A binder for this site on an acyl-CoA dehydrogenase from Rhodospirillales has to grip a surface with few handles at its center. Alanines and glycines at the end of a helix offer mostly methyl groups and backbone, while charged and aromatic side chains surround them.

The target sequence is MVGRSAVIRRQLTLAINAALGDETRYAAKLQAGGDFGAAKLAWAAIAEIRLALGSCASHDDDVYALHLGESLMDKRRDYLDLWDDPDGIGTSSFSRILDLVDSVT

The starting binder, an antibody Fv, is VH: QVQLVQSGAEVKKPGSSVKVSCKASGYTFTDYFIHWVRQAPGQGLEWIGYIYPKIGYTEYNQNFKDKATITADESTNTAYMELSSLRSEDTAFYFCARMARDSHYWGQGTTVTVSS VL: DIQLTQSPSSLSASVGDRVTMSCKSSQSVIEPYTGRNYFAWYQQKPGKAPKLLIYWASNLASGVPSRFSGSGSGTDFTLTISSLQPEDIATYYCHQYDDLYTFGGGTKLEIK

A model of the two together, with the target as the first chain:
Amino acid sequence: MVGRSAVIRRQLTLAINAALGDETRYAAKLQAGGDFGAAKLAWAAIAEIRLALGSCASHDDDVYALHLGESLMDKRRDYLDLWDDPDGIGTSSFSRILDLVDSVT
Amino acid sequence: QVQLVQSGAEVKKPGSSVKVSCKASGYTFTDYFIHWVRQAPGQGLEWIGYIYPKIGYTEYNQNFKDKATITADESTNTAYMELSSLRSEDTAFYFCARMARDSHYWGQGTTVTVSS
Amino acid sequence: DIQLTQSPSSLSASVGDRVTMSCKSSQSVIEPYTGRNYFAWYQQKPGKAPKLLIYWASNLASGVPSRFSGSGSGTDFTLTISSLQPEDIATYYCHQYDDLYTFGGGTKLEIK
């Protein structure tokens, strides 16, 4: 049980970091392409996701995914309170990360 | 008012390395990407890579991943490109550029000559 | 990965002529979320850095004469000079920035 939870958390962390790399590449592409409004939405979502990750670093392995899911939903709300995102640019970033969390819960 | 000033011409032996600088002025350095582009004599343009100085994010042309290293120094508003293991086919003009939608600024170019 | 093929490789025309040149992309350069063509045209004169003419396939860059225009979408693009001037002697490059960055091989424009 203890070793299994630690393995799941390690694998989830690797998958999330890879996905954030993809989101970062996309935000950079939008900015370099001159779509500055879209780029700001993408960067803002990434920043909120990183805050959620940081807030969950100290949790025990067996409850990590549950608390991360809750934190991501809270940060998604914070993001939508601040930003109009009708095309789902930043919202899609949250969805991709939440799908990874859901896959282990 | 935006200006990109590159370091001077370089003559290098095969197998050595070179580091070209690109000093930016007239804008907030960390807000914009700096691209590096090369052009061999009589040839076309070839994109090398870019850096977003605000976060140190880089992307490279696959052909340059083992050749070029792009860095930035926020304290001096300067981007750098280092080329390693130089060969004669690396002889070219090297440009830095700020390519933002409708507002593009290019450095004056730096000649790198690799000869034995 | 995206290859740009320019044609012709060289072109000769008289002052006052309408000049067209083409660029074909191996893949669509439309950014899927914004719908924009991440595609540009550059002019380069000997010994000089490239100068941006057209961005987003058809938008004229600041300070560029209105005789220049860009058209096309997705994979097929055209640069047009409506009335060629002596100062337009240059090499013209197409450029995509949808998947990393790629330049075409260039079209060298000369005046007869």

All structures here are computed, and every binding outcome is a prediction drawn from them rather than a measurement. Binder residues carry HC or LC for heavy or light chain, numbered sequentially rather than by an antibody scheme; unprefixed residues are the target's. Each trial edits the baseline, the best design so far.

HC Arg101 rests against Gly34 and Phe36, while LC Asp98 holds Lys29 through a salt bridge and a backbone hydrogen bond. Do HC Arg101 to Gly and LC Asp98 to Phe leave predicted binding intact? Yes, and they improve it, so both enter the baseline. The phenylalanine lies against Lys29 and HC Ala100 meets Phe36, although two other salt bridges disappear. Removing the long arginine may let its loop settle closer, and lysine's hydrocarbon stem can suit a ring.

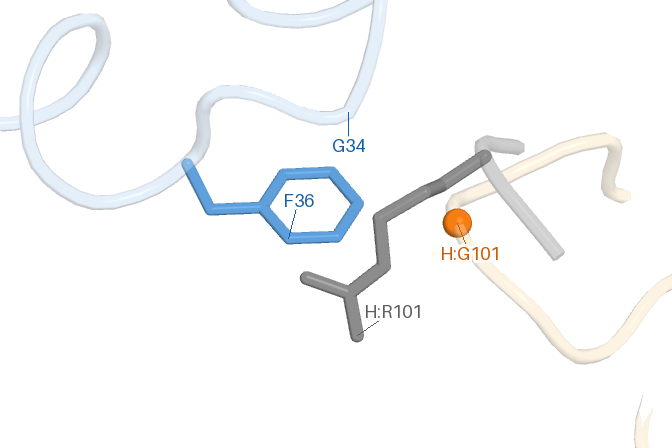
HC Arg101 to Gly near Gly34 and Phe36, with the old side chain gray, the new residue orange and target residues blue. Each close-up shows one of several predicted models, with close polar atoms joined by dashes; the discussion ignores those that don't recur across predictions.

HC Tyr32 grazes Gln31, HC Phe33 covers Ala28, Gln31 and Ala32, and HC Tyr57 touches Thr24 and Ala28. Could HC Tyr32 to Phe, HC Phe33 to Trp and HC Tyr57 to Met boost affinity? No, predicted binding falls. The methionine shifts to Arg25, the tryptophan keeps only the alanines, and HC Ala100 loses Phe36. The larger ring may fit poorly against the helix.

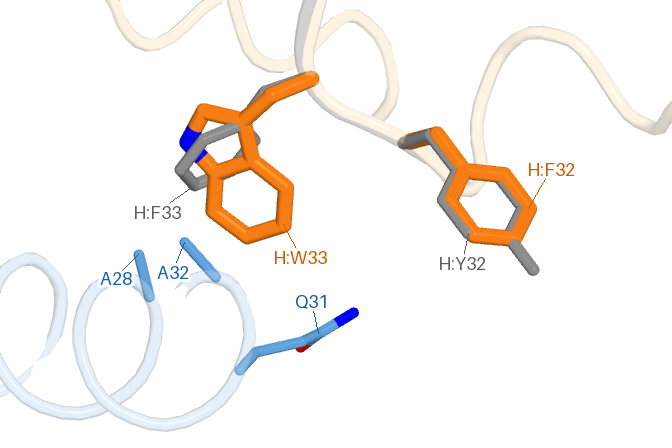
HC Phe33 to Trp and HC Tyr32 to Phe, overlaid near Ala28, Gln31 and Ala32.

LC Tyr33 hydrogen-bonds to the Asp87 backbone and touches Ile89. LC Tyr38 contacts Lys29 and Gly33 and hydrogen-bonds to Asp35, while LC Tyr101 meets Ala32. Is it true that binding stays about equal with LC Tyr33 to Leu, LC Tyr38 to Leu and LC Tyr101 to Arg? No, it is predicted to be far worse. No reliable binding arrangement emerges, so blaming the lost rings and hydroxyls is only an inference.

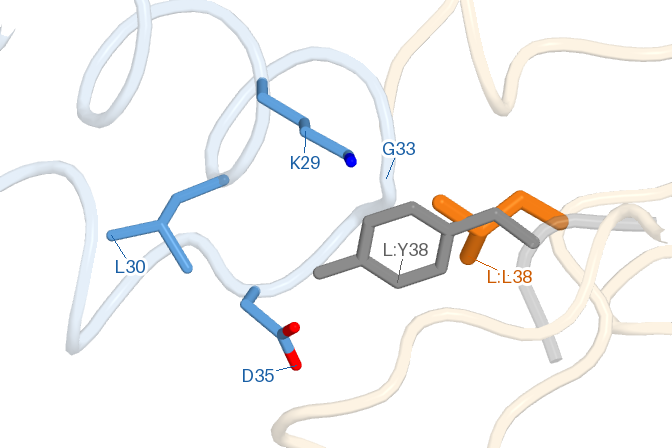
LC Tyr38 to Leu near Lys29, Gly33 and Asp35.

HC Tyr52 leans on Gln31 and Trp43. What does HC Tyr52 to Arg do to the complex, together with LC Tyr33 to Thr beside Asp87 and LC Tyr38 to Ile beside Asp35? The edits greatly weaken it in the prediction, leaving its geometry uncertain. One plausible cause is that isoleucine cannot hydrogen-bond to Asp35.

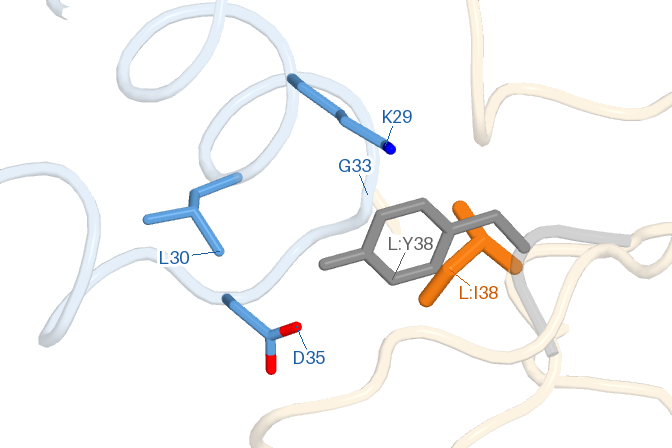
LC Tyr38 to Ile, overlaid on the baseline near Lys29, Gly33 and Asp35.

HC Tyr32 only brushes Gln31, as HC Gly101 does Gly34 and Phe36. Is the pair HC Tyr32 to Phe and HC Gly101 to Asn enhancing, neutral or detrimental? Neutral for predicted affinity, so the baseline stays. The asparagine reaches Gly34 and the phenylalanine finds no lasting partner, suggesting that little is at stake in either swap.

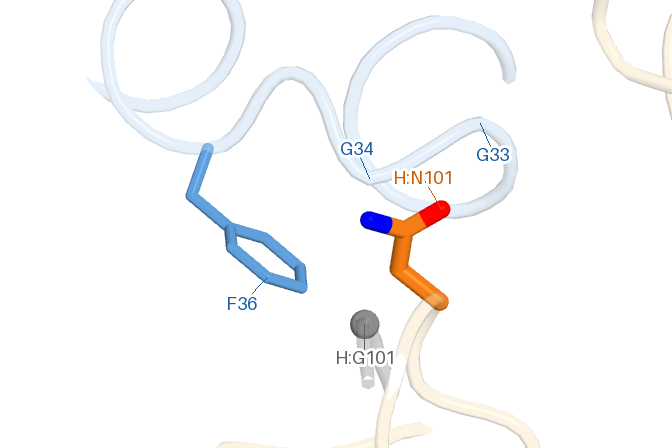
HC Gly101 to Asn near Gly33, Gly34 and Phe36.

HC Ala100 touches Phe36, HC Tyr52 meets Gln31 and Trp43, and LC Tyr38 bonds to Asp35. Does binding survive HC Tyr52 to Val, HC Ala100 to Arg and LC Tyr38 to Asp? No, predicted binding is badly impaired, with no dependable placement. Arginine may crowd Phe36, and aspartate probably repels Asp35.

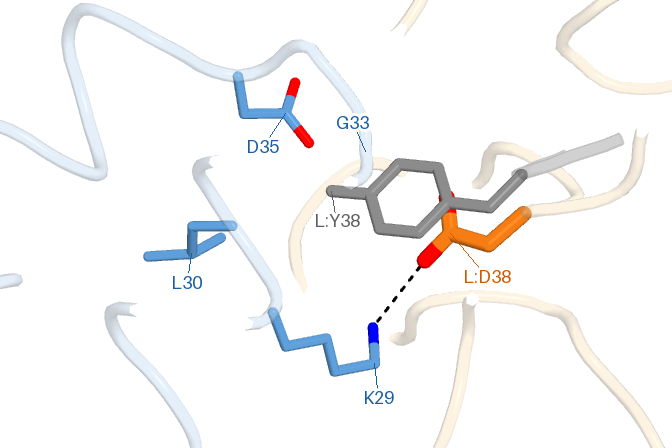
LC Tyr38 to Asp near Lys29, Gly33 and Asp35.

The HC Asp31 backbone hydrogen-bonds to Gln31, and LC Tyr97 covers Gly33. Could HC Asp31 to Tyr and LC Tyr97 to Asp tighten binding? No, they are predicted to reduce it. The backbone bond survives and HC Tyr32 gains Phe36, but the new aspartate only skims Lys29, Ala32 and Gly33. Exposed glycine backbone probably suits a flat ring better than a short acid.

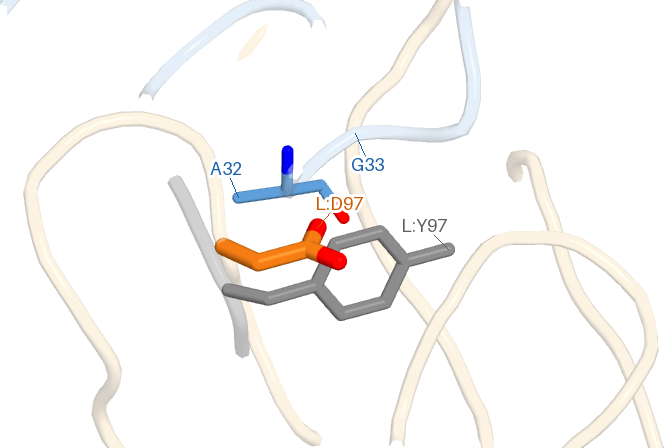
LC Tyr97 to Asp near Ala32 and Gly33.

HC Tyr52 sits by Gln31 and Trp43, HC Tyr57 by Thr24 and Ala28, and HC Ala100 by Phe36. Does a variant with HC Tyr52 to Arg, HC Tyr57 to Lys and HC Ala100 to Thr match the baseline? No, its computed binding is far worse, and its position is unresolved. Flexible cations may replace the rings poorly, especially near positive Arg25.

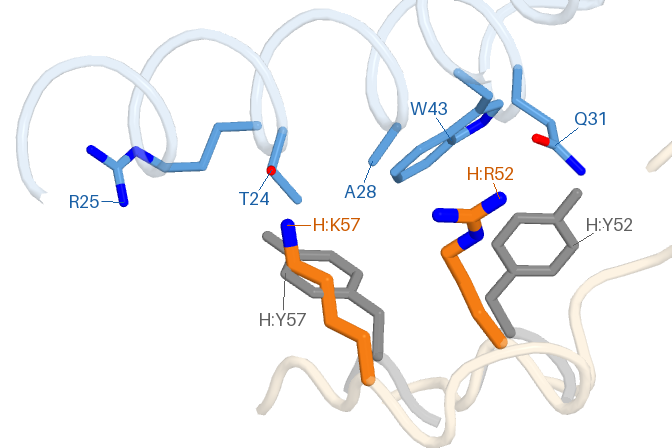
HC Tyr52 to Arg and HC Tyr57 to Lys, overlaid on the baseline near Thr24, Arg25, Gln31 and Trp43.

What happens when HC Tyr57 to Asp replaces the ring on Thr24 and Ala28, and LC Tyr38 to Asp replaces the one on Lys29, Gly33 and Asp35? The modelled complex weakens sharply and has no trustworthy arrangement. Lost packing and an acid facing Asp35 are likely causes.

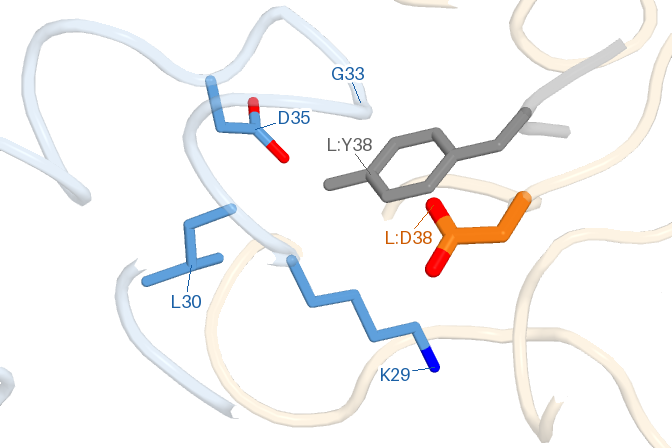
LC Tyr38 to Asp beside Lys29, Leu30, Gly33 and Asp35.

HC Tyr57 touches Thr24 and Ala28, whereas HC Thr58 has no regular target partner. Do HC Tyr57 to Leu and HC Thr58 to Ile help, hurt or change nothing? They hurt predicted affinity. Neither new side chain engages the target, and HC Phe33 loses Gln31, though contacts form elsewhere. This mixed picture does not identify a cause.

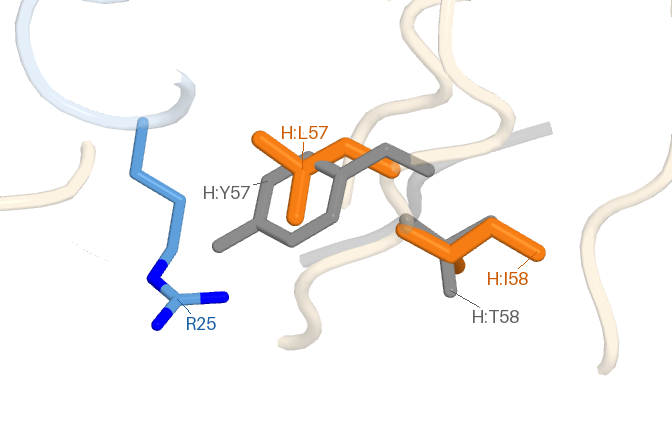
HC Tyr57 to Leu and HC Thr58 to Ile, overlaid near Arg25.

HC Tyr32 grazes Gln31, while LC Tyr33 bonds to the Asp87 backbone and touches Ile89. Do HC Tyr32 to Glu and LC Tyr33 to Ile preserve binding? Yes, predicted binding improves, and both join the baseline. The isoleucine nestles against Asp87 and Ile89 without the hydrogen bond, and the glutamate only brushes Gln31. Compact nonpolar packing may suit this edge, though neither edit is tested alone.

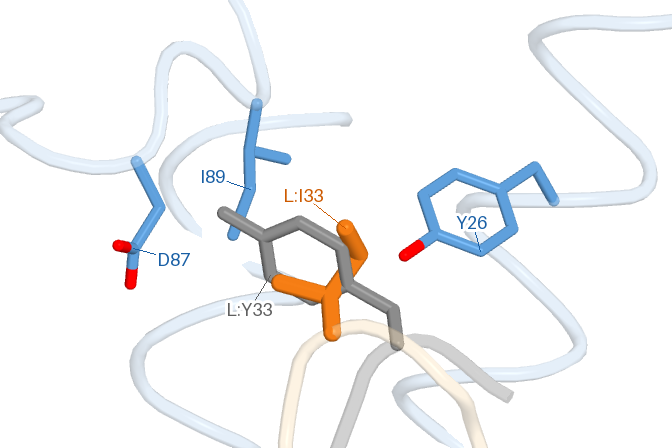
LC Tyr33 to Ile near Tyr26, Asp87 and Ile89.

HC Phe33 covers Ala28, Gln31 and Ala32, HC Tyr57 now touches just Thr24, and LC Arg36 forms a salt bridge with Asp35. Could HC Phe33 to His, HC Tyr57 to Leu and LC Arg36 to His boost affinity? Yes, predicted binding rises, and all three are kept. HC His33 retains both alanines, HC Leu57 meets Arg25, and LC His36 hydrogen-bonds to Asp35. HC Tyr52 also gains Ala28, HC Lys54 gains Trp43 and HC Ile55 gains Thr24, while LC Tyr38 loses Lys29. Smaller side chains may let the HC loop sit closer. The same leucine appeared in a weaker variant, so its value may depend on its neighbors.

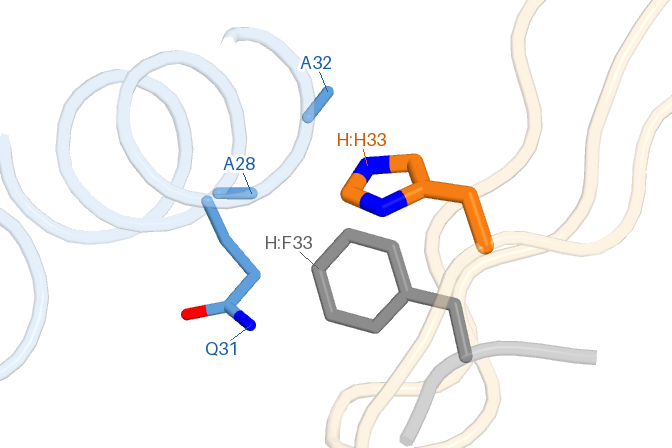
HC Phe33 to His near Ala28, Gln31 and Ala32.

HC Gly101 skims Gly34 and Phe36, while LC Glu31 hydrogen-bonds to Tyr26 and touches Leu30. Is binding about equal after HC Gly101 to Ser and LC Glu31 to Asp? No, it is predicted to be far worse. The serine bonds to the Gly33 backbone, but HC Ala100 loses Phe36. The shorter acid keeps Tyr26, drops Leu30 and sits near Asp35, where repulsion probably adds to the cost.

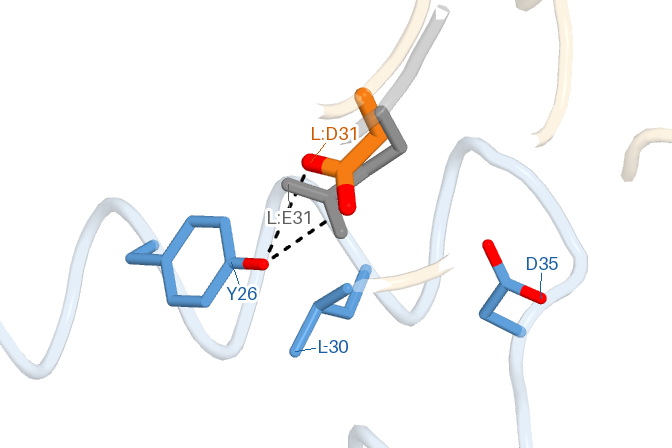
LC Glu31 to Asp near Tyr26, Leu30 and Asp35.

HC Ile55 spans Thr24 and Trp43, and LC Tyr101 now only grazes Ala32. What do HC Ile55 to Leu and LC Tyr101 to Glu do to the complex? They weaken it in the model. The leucine keeps only Trp43, HC Lys54 loses that ring, and the glutamate finds no target partner. Isoleucine's branching may fit better, or the added charge may be costly.

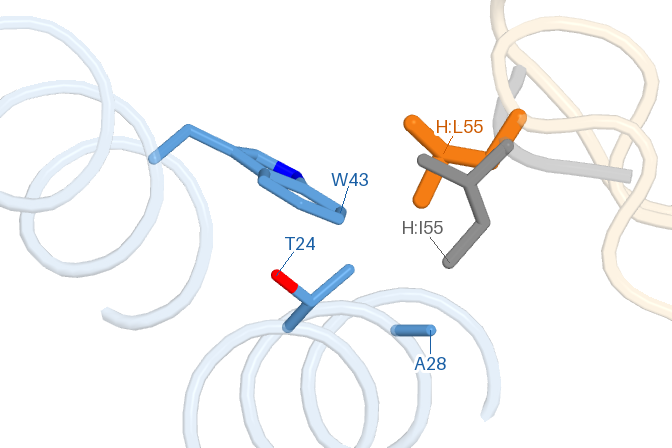
HC Ile55 to Leu near Thr24, Ala28 and Trp43.

HC Glu32 now hydrogen-bonds to Gln31, HC Tyr52 covers Ala28, Gln31 and Trp43, and LC Tyr38 holds Gly33 and Asp35. Are HC Glu32 to Tyr, HC Tyr52 to Phe and LC Tyr38 to Ser together enhancing, neutral or detrimental? Strongly detrimental to predicted affinity. HC Tyr32 trades Gln31 for Phe36, and the phenylalanine keeps its predecessor's partners. The serine falls out of contact and LC Trp56 loses Gly34, making the LC edit the leading suspect.

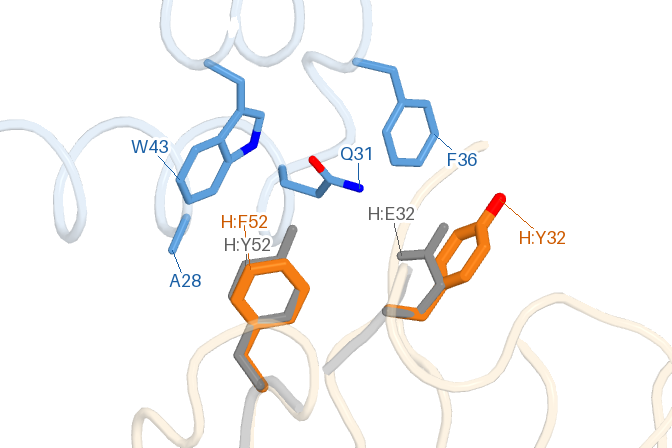
HC Tyr52 to Phe and HC Glu32 to Tyr near Ala28, Gln31, Phe36 and Trp43.

HC Lys54 touches Trp43, LC Trp56 bonds to the Gly33 backbone while covering Gly34 and Asp35, and LC Tyr97 lies on Gly33. Do HC Lys54 to Tyr, LC Trp56 to Tyr and LC Tyr97 to Gly leave binding intact? No, they impair predicted binding. HC Tyr54 keeps Trp43, LC Tyr56 bonds to both glycine backbones but gives up the packing, and LC Gly97 loses touch. An extra hydrogen bond apparently cannot replace the lost aromatic surface.

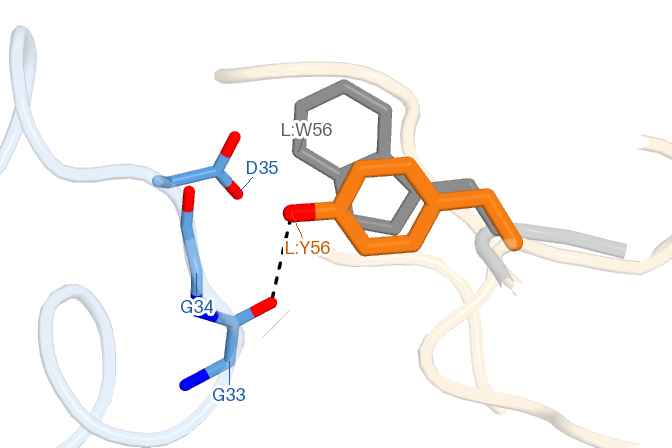
LC Trp56 to Tyr near Gly33, Gly34 and Asp35.

The best design, predicted to bind far better than the start, carries HC Glu32, HC His33, HC Leu57, HC Gly101, LC Ile33, LC His36 and LC Phe98. Its sequence is VH: QVQLVQSGAEVKKPGSSVKVSCKASGYTFTDEHIHWVRQAPGQGLEWIGYIYPKIGLTEYNQNFKDKATITADESTNTAYMELSSLRSEDTAFYFCARMAGDSHYWGQGTTVTVSS VL: DIQLTQSPSSLSASVGDRVTMSCKSSQSVIEPITGHNYFAWYQQKPGKAPKLLIYWASNLASGVPSRFSGSGSGTDFTLTISSLQPEDIATYYCHQYFDLYTFGGGTKLEIK

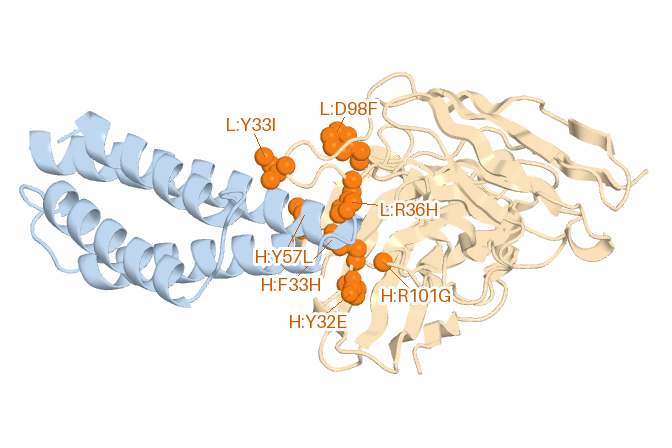
The final complex, with the target pale blue, the binder pale orange and side chains changed from the start as orange spheres.

The predictions favor aromatic cover over Gly33, Gly34 and Asp35, supplied by LC Tyr38, LC Trp56 and LC Tyr97, with hydrogen bonds to Asp35 from LC Thr34, LC His36 and LC Tyr38. Along the helix, they favor a modest ring at HC 33, an aromatic at HC 52 and isoleucine at HC 55 reaching Trp43, and glutamate's length at LC 31. A small HC 100 beside Phe36 and nonpolar side chains at LC 33 and LC 98 complete the fit.

Because edits come in groups, these individual preferences are inferences. The clearest warning concerns LC Tyr38, since every variant lacking it is predicted to bind far worse. The predictions also argue against short acids near Asp35, nonaromatic residues at HC 52 or LC 97, and extra bulk at HC 33 or HC 100.